# Editing a minibinder against a LigD-like protein

A lone tryptophan, followed along its strand by a run of leucines, marked the site considered here. The target was a DNA polymerase ligase (LigD)-like protein from Pseudokineococcus, possibly just one domain of it, and the binder was a helical miniprotein of 63 residues.

The target sequence: MRPSFVLHDHRRPTHHLDLRLEEDGVLRSWALPRGLPGRAGDRRLAVAVPDHDLDHLAYEDDDKSVADTGWWEEHSRDERRLVLTLHGRGAPRRYALVRTSRDWLLLLTTQQP

The starting binder: RRRRRRRRLRRLSRAEGRELFERYARLAVGDELTSDQWDELADLADDYAYTPEDLEFIEEIHQ

Folding the sequences together gives this model.
Amino acid sequence: MRPSFVLHDHRRPTHHLDLRLEEDGVLRSWALPRGLPGRAGDRRLAVAVPDHDLDHLAYEDDDKSVADTGWWEEHSRDERRLVLTLHGRGAPRRYALVRTSRDWLLLLTTQQP
Amino acid sequence: RRRRRRRRLRRLSRAEGRELFERYARLAVGDELTSDQWDELADLADDYAYTPEDLEFIEEIHQ
Repeated sequence: MRPSFVLHDHRRPTHHLDLRLEEDGVLRSWALPRGLPGRAGDRRLAVAVPDHDLDHLAYEDDDKSVADTGWWEEHSRDERRLVLTLHGRGAPRRYALVRTSRDWLLLLTTQQP
Repeated sequence: RRRRRRRRLRRLSRAEGRELFERYARLAVGDELTSDQWDELADLADDYAYTPEDLEFIEEIHQ
């Protein structure tokens, strides 16, 4: 089975995106105050936040809506790094999530599907 | 191993540290870094990757 992802557009505490990846029966989640990187060389903060239940994949309310959704695939992983592709509504995009001392960093890779 | 890497990175001037971070970030987008270089990128990111607004957001999320 292909694991799901959702990108939520979330208006509180300040406007940001939430990236949620289905893994091990939960949604691993990061808040992205500056969103996803759009170009090679962009780098974005990703703040790890608590896991959510899978029923959050389609969740919406007055402050939160689904900005993108689909499935994701892992290309490589170790303790400090996850390289993955998001297969959303548009063209697939490949990213690296890098764990730093403060939190995470999200990069758009040059090699794209 | 991690302590030695952080001690070496601390010796860099601010200009040298920023230059190294930007070089590794460019190589990371090409997926060309070794495992040790990924660790160095991660260590340097604390100093160079985040804006003051990013740091403010981290504080808000933890409040």

Every gain, loss and tie described here was a computed estimate, as was every structure, and none was measured. Each mutant was made from the best binder so far, the working design, and compared with it. At the outset, modelling could not place the binder reliably on the target.

## 1. Asp54Gln

Asp54Gln, in the binder's fourth helix, was predicted to bind more weakly. It exchanged a negative charge for a longer, neutral amide. Neither version had a dependable position on the target, so no contact could explain the loss.

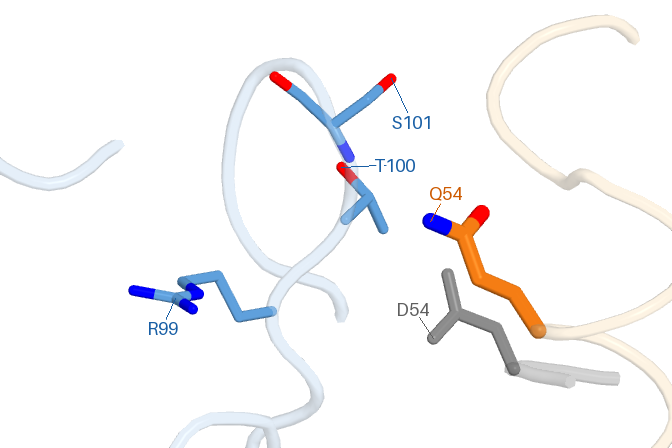
Asp54Gln near target Arg99, Thr100 and Ser101, with the old binder laid onto the new pose and the old side chain gray, the new one orange and target residues blue. In every panel, a dashed line is a polar contact in that particular model; some don't hold up in repeat predictions, and the text doesn't count them.

## 2. Asp54Met

With Asp54Met, predicted affinity decreased. A flexible, hydrophobic side chain left the binder's placement just as uncertain. Both replacements had removed the carboxylate, a tentative sign that the charge mattered, and the aspartate stayed.

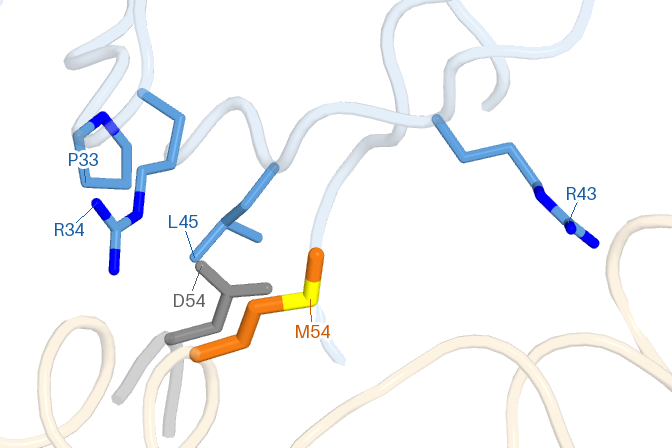
Asp54Met with target Pro33, Arg34, Arg43 and Leu45.

## 3. Leu41Val + Tyr50Glu

Leu41Val + Tyr50Glu was predicted to be damaging. One edit shortened a hydrophobic side chain in the binder's third helix, and the other replaced a ring with an acid in the following loop. Both reduced nonpolar surface, but without a settled complex neither could be singled out.

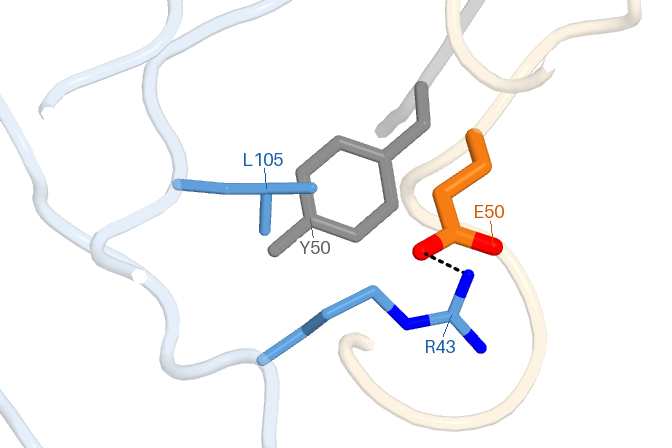
Tyr50Glu near target Arg43 and Leu105, with the old binder laid onto the new pose.

## 4. Phe21Tyr

The Phe21Tyr mutant was predicted to bind worse. It added only a hydroxyl to a ring in the binder's second helix. Burying a hydroxyl without a partner can be costly, though the docking was too uncertain to show whether that happened here.

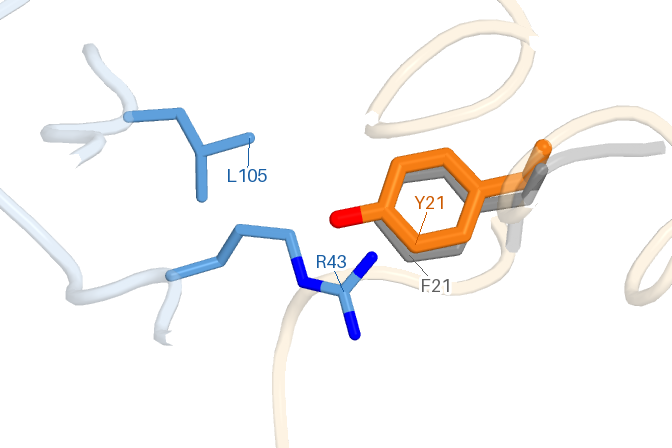
Phe21Tyr with target Arg43 and Leu105.

## 5. Ser35Thr

Ser35Thr was predicted to be tolerated, with no clear gain. Threonine kept the hydroxyl and added a methyl group in the binder's third helix, where it merely grazed target Asp78. The working design retained serine.

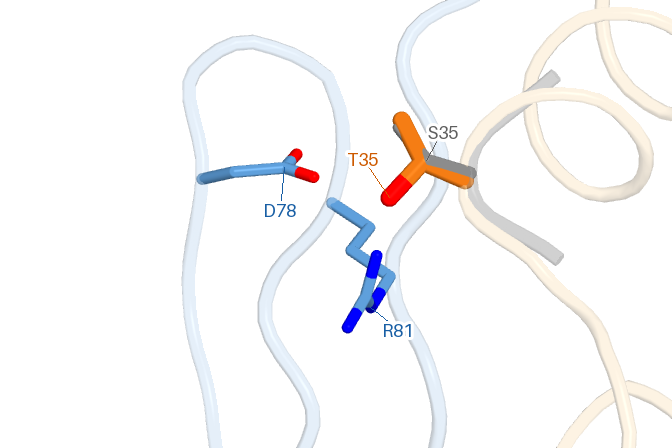
Ser35Thr with target Asp78 and Arg81.

## 6. Tyr50Lys + Asp54Tyr

Predicted affinity decreased for Tyr50Lys + Asp54Tyr. The binder's loop traded a ring for a positive charge, while its fourth helix traded a negative charge for a ring. No reliable arrangement emerged, leaving the effects of the two edits unresolved.

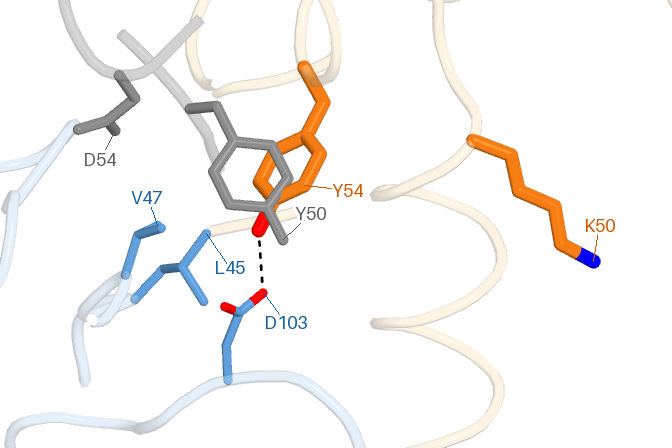
Tyr50Lys + Asp54Tyr near target Leu45, Val47 and Asp103, with the old binder laid onto the new pose.

## 7. Ala45Phe

Ala45Phe was predicted to bind more weakly. A large ring took the place of a methyl group in the binder's third helix. The extra hydrophobic bulk did not settle the binder on the target, and there were no trustworthy contacts to interpret.

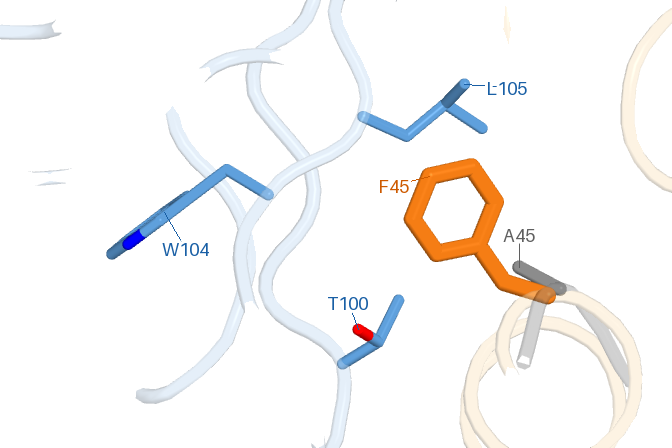
Ala45Phe with target Thr100, Trp104 and Leu105.

## 8. Tyr48Asp

The Tyr48Asp edit was predicted to be damaging. Aspartate removed an aromatic surface from the binder's third helix and is also a poor helix former. Either might have mattered, but the complex remained undefined, and the starting sequence was still the working design.

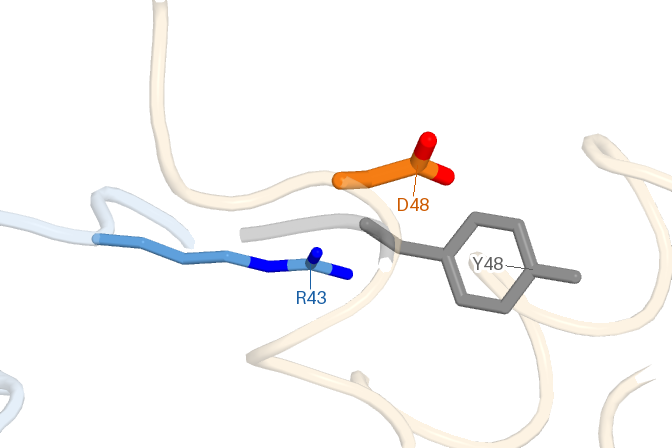
Tyr48Asp with target Arg43.

## 9. Tyr50Trp

With Tyr50Trp, the binder was predicted to bind much more tightly. Where the tyrosine had offered no dependable contacts, the tryptophan lay against target Leu45 and Leu105, both on strands.

An indole has a broader face than a phenol, and it plausibly anchored this binder loop by covering both leucines. The mutant became the working design.

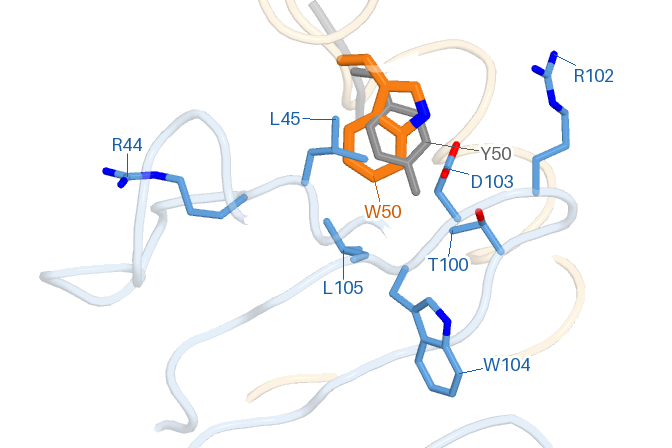
Tyr50Trp with target Arg44, Leu45, Thr100, Arg102, Asp103, Trp104 and Leu105.

## 10. Val29Ala + Asp31Leu

For Val29Ala + Asp31Leu, predicted affinity increased. In the binder's second helix, Val29 had touched target Leu107, Leu108 and Thr109. Alanine gave up those contacts, but kept the backbone-to-backbone hydrogen bond with target Thr110 and added another from its backbone to that residue.

In the adjoining binder loop, Asp31 had formed a salt bridge with target Arg81, whereas leucine rested against target Val83. Elsewhere, binder Ile61 lost touch with target Val47. A closer backbone fit or the new hydrophobic contact could have outweighed these losses, but neither edit was tested alone. Both were carried forward.

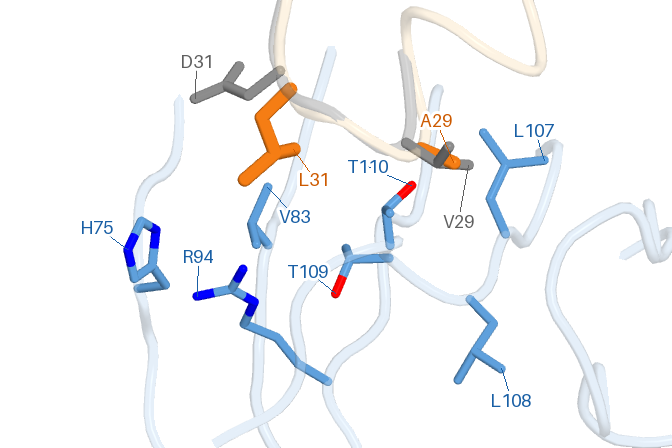
Val29Ala + Asp31Leu with target His75, Val83, Arg94 and Leu107 through Thr110.

## 11. Arg4Glu

Arg4Glu left predicted affinity about the same. This position in the binder's first helix had no lasting contact with the target under either charge. Farther away, binder Ala42 met target Thr100 and binder Asp46 hydrogen-bonded to the backbone of target Arg102, without evident benefit. The edit was not kept.

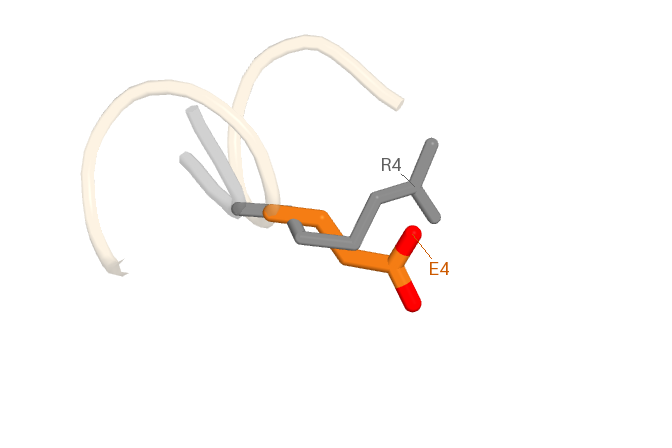
Arg4Glu, with no target residue close enough to be drawn.

## 12. His62Arg

His62Arg was predicted to bind far worse. The histidine, in the binder's fourth helix, had leaned on target Val47, while the arginine found no stable partner. The binder shifted, and its Ile58 lost contact with target Asp103.

A long, charged side chain was probably a poor substitute for a compact ring beside valine. Histidine stayed.

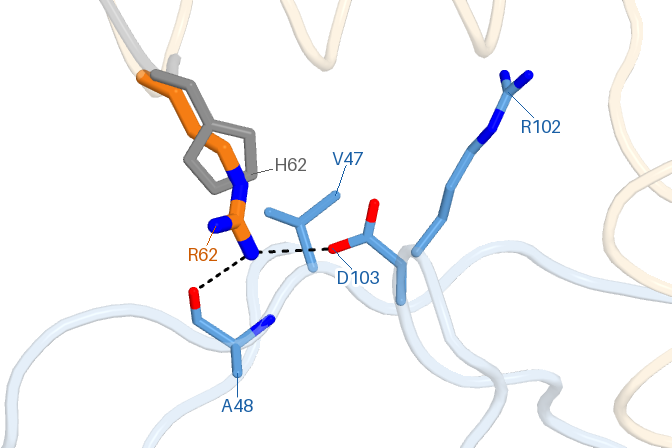
His62Arg with target Val47, Ala48, Arg102 and Asp103.

## 13. Asp43Glu

Asp43Glu was predicted to be neutral. It lengthened an acid in the binder's third helix by one methylene, and neither form engaged the target consistently. That likely explained the indifference, and the working design was unchanged.

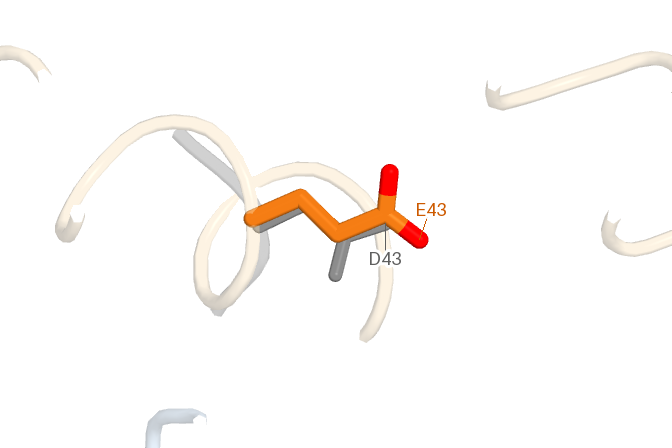
Asp43Glu, with no target residue near enough to be shown.

## 14. Ala29Tyr + Asp54Tyr

Predicted affinity decreased sharply with Ala29Tyr + Asp54Tyr. In the working design, binder Ala29 hydrogen-bonded through its backbone to target Thr110, and binder Asp54 formed a salt bridge with target Arg34 while touching target Leu45.

With the two tyrosines, the binder could no longer be placed with confidence. One ring may have crowded the close backbone approach, and the other removed the charge facing the arginine. Either could have been responsible, and both were discarded.

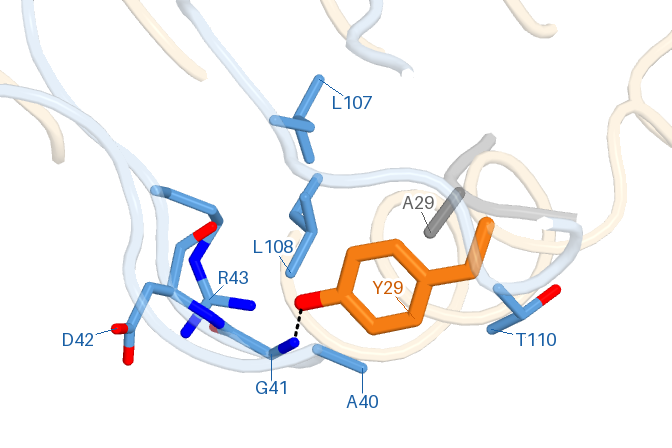
Ala29Tyr with target Ala40 through Arg43, Leu107, Leu108 and Thr110.

## 15. Leu41Phe

The Leu41Phe mutant was predicted to bind about as well as the working design. From the binder's third helix, leucine had touched target Leu105, and phenylalanine reached target Leu107 as well.

Binder Ala42 gained contact with target Thr100, and binder Asp46 a hydrogen bond to the backbone of target Arg102. However, binder Arg18 came near the like charge of target Arg43, and binder Ile58 left target Asp103. Gains and losses may have cancelled, and leucine was retained.

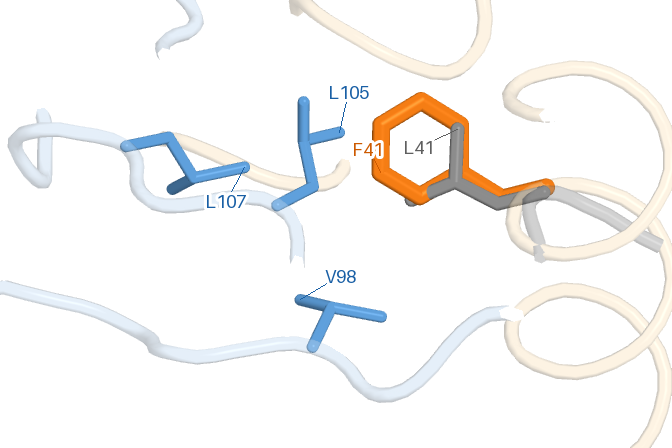
Leu41Phe with target Val98, Leu105 and Leu107.

## 16. Phe21Leu + Asp54Arg

Phe21Leu + Asp54Arg was predicted to be severely damaging. Binder Phe21 had lain against target Arg43 and Leu105, and binder Asp54 had paired with target Arg34 beside target Leu45. The mutant had no well-defined place on the target.

Leucine lacked the flat face that can stack against an arginine, and the charge reversal presumably turned attraction into repulsion. Their shares of the loss could not be separated.

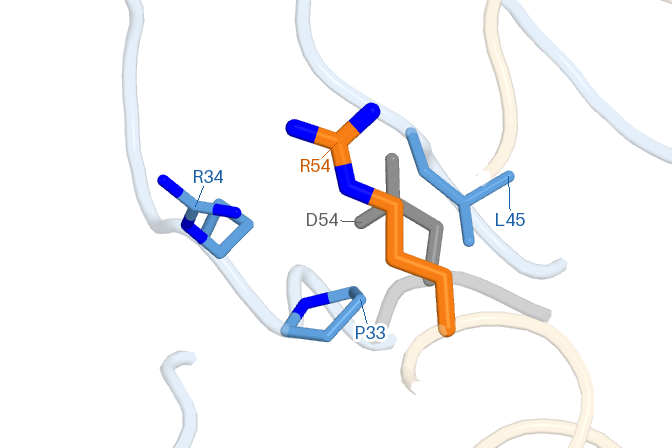
Asp54Arg with target Pro33, Arg34 and Leu45.

## 17. Trp38Leu

Trp38Leu was predicted to be advantageous. Tryptophan in the binder's third helix had contacted target Arg81 and Val98. Leucine kept both and added target Arg80. Binder Ser35 also reached that arginine, while binder Ala42 and Trp50 both met target Thr100.

The smaller side chain seemed to let the helix sit more snugly, while still suiting the valine and the arginines' nonpolar stems. This mutant became the working design.

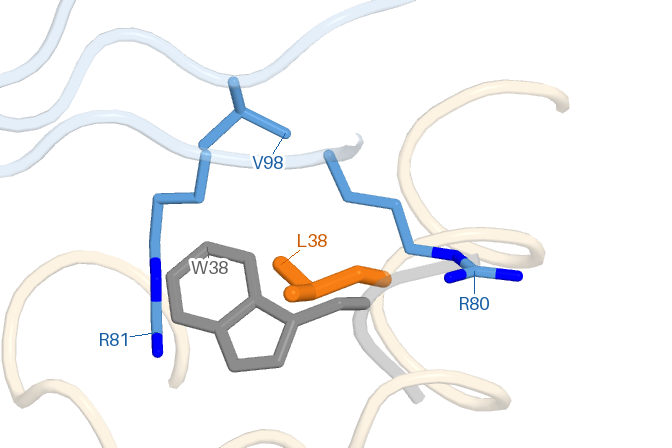
Trp38Leu with target Arg80, Arg81 and Val98.

## 18. Asp54Asn

With Asp54Asn, the binder was predicted to bind much more weakly. Asparagine has nearly the shape of aspartate but no charge. The salt bridge with target Arg34 and the contact with target Leu45 gave way to an uncertain placement of the whole binder.

Such a small edit pointed to the charge itself, consistent with the losses for glutamine and methionine. Aspartate remained.

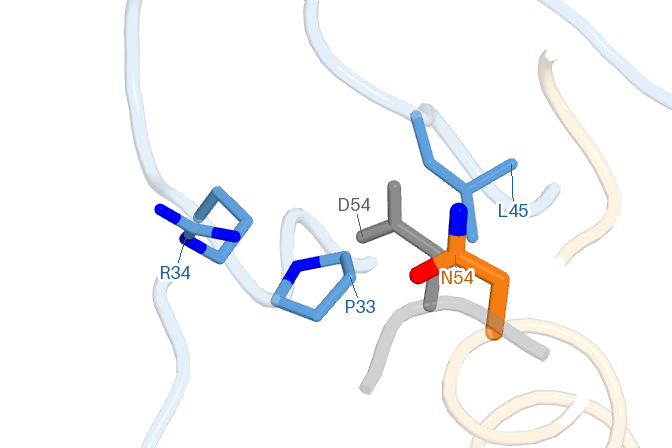
Asp54Asn with target Pro33, Arg34 and Leu45.

## 19. Trp50Tyr

Restoring tyrosine through Trp50Tyr decreased predicted affinity. Tryptophan had covered target Leu45, Thr100 and Leu105. Tyrosine kept both leucines, touched target Arg102 and hydrogen-bonded to Thr100. Binder Leu31, Ala45 and Ala49 gained contacts with target Thr109, Thr100 and Leu105, respectively.

Against this, binder Gly30 lost its backbone hydrogen bond to target Thr110, and binder Leu41 parted from target Leu105. The contacts alone did not explain the result, though the broader indole may have fitted the leucines better. Tryptophan was kept.

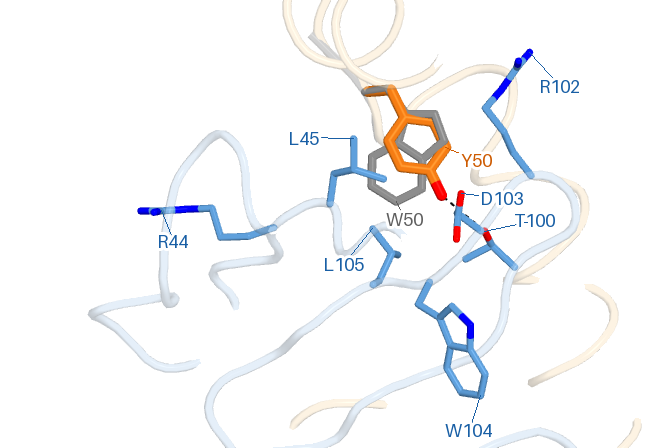
Trp50Tyr with target Arg44, Leu45, Thr100, Arg102, Asp103, Trp104 and Leu105.

## What this target wants from a binder

The best design overall was mutant 17, carrying Val29Ala + Asp31Leu + Trp38Leu + Tyr50Trp. It had a confidently modelled interface and was predicted to bind far better than the start.

Its sequence: RRRRRRRRLRRLSRAEGRELFERYARLAAGLELTSDQLDELADLADDYAWTPEDLEFIEEIHQ

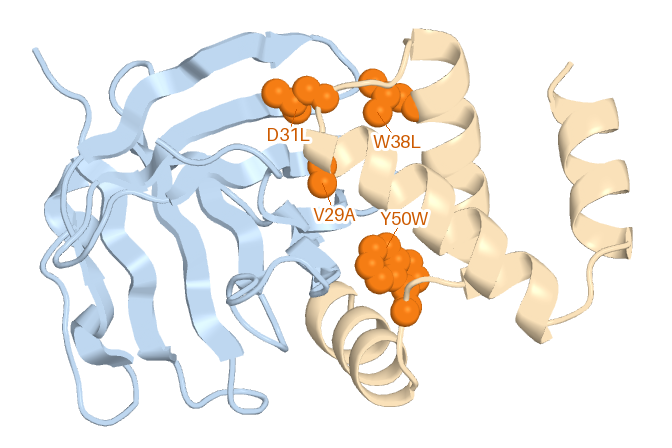
The whole final complex, with the target pale blue, the binder pale orange and side chains that differ from the start as orange spheres.

The predictions favored hydrophobic cover for target Leu45 and Leu105, above all a tryptophan at binder position 50, with Phe21, Leu41 and Ile58 around it. Binder Phe57 extended that cover to target His16, Ala31, Pro33 and Val47, and binder Ile61 to target Val47 and Val49. Size depended on location: leucine was preferred to tryptophan at binder position 38, while phenylalanine at 41 added nothing.

They also favored a negative charge at binder position 54, facing target Arg34. Binder Glu22 and Asp39 made similar salt bridges with target Arg43 and Arg80, and binder Asp46 hydrogen-bonded to target Ser101, although these three were never edited. Alanine at binder position 29 and leucine at 31 were favored as a pair, bringing backbone hydrogen bonds to target Thr110 and nonpolar contact with target Val83.

The edits to avoid, by these predictions, were removing the charge at binder position 54, replacing the tryptophan at 50 and putting arginine at 62. More tentatively, they argued against altering binder Phe21, Ala45 or Tyr48 in the ways tried, or placing a bulky ring at 29. The edits at binder positions 4 and 43, away from the interface, offered no predicted gain.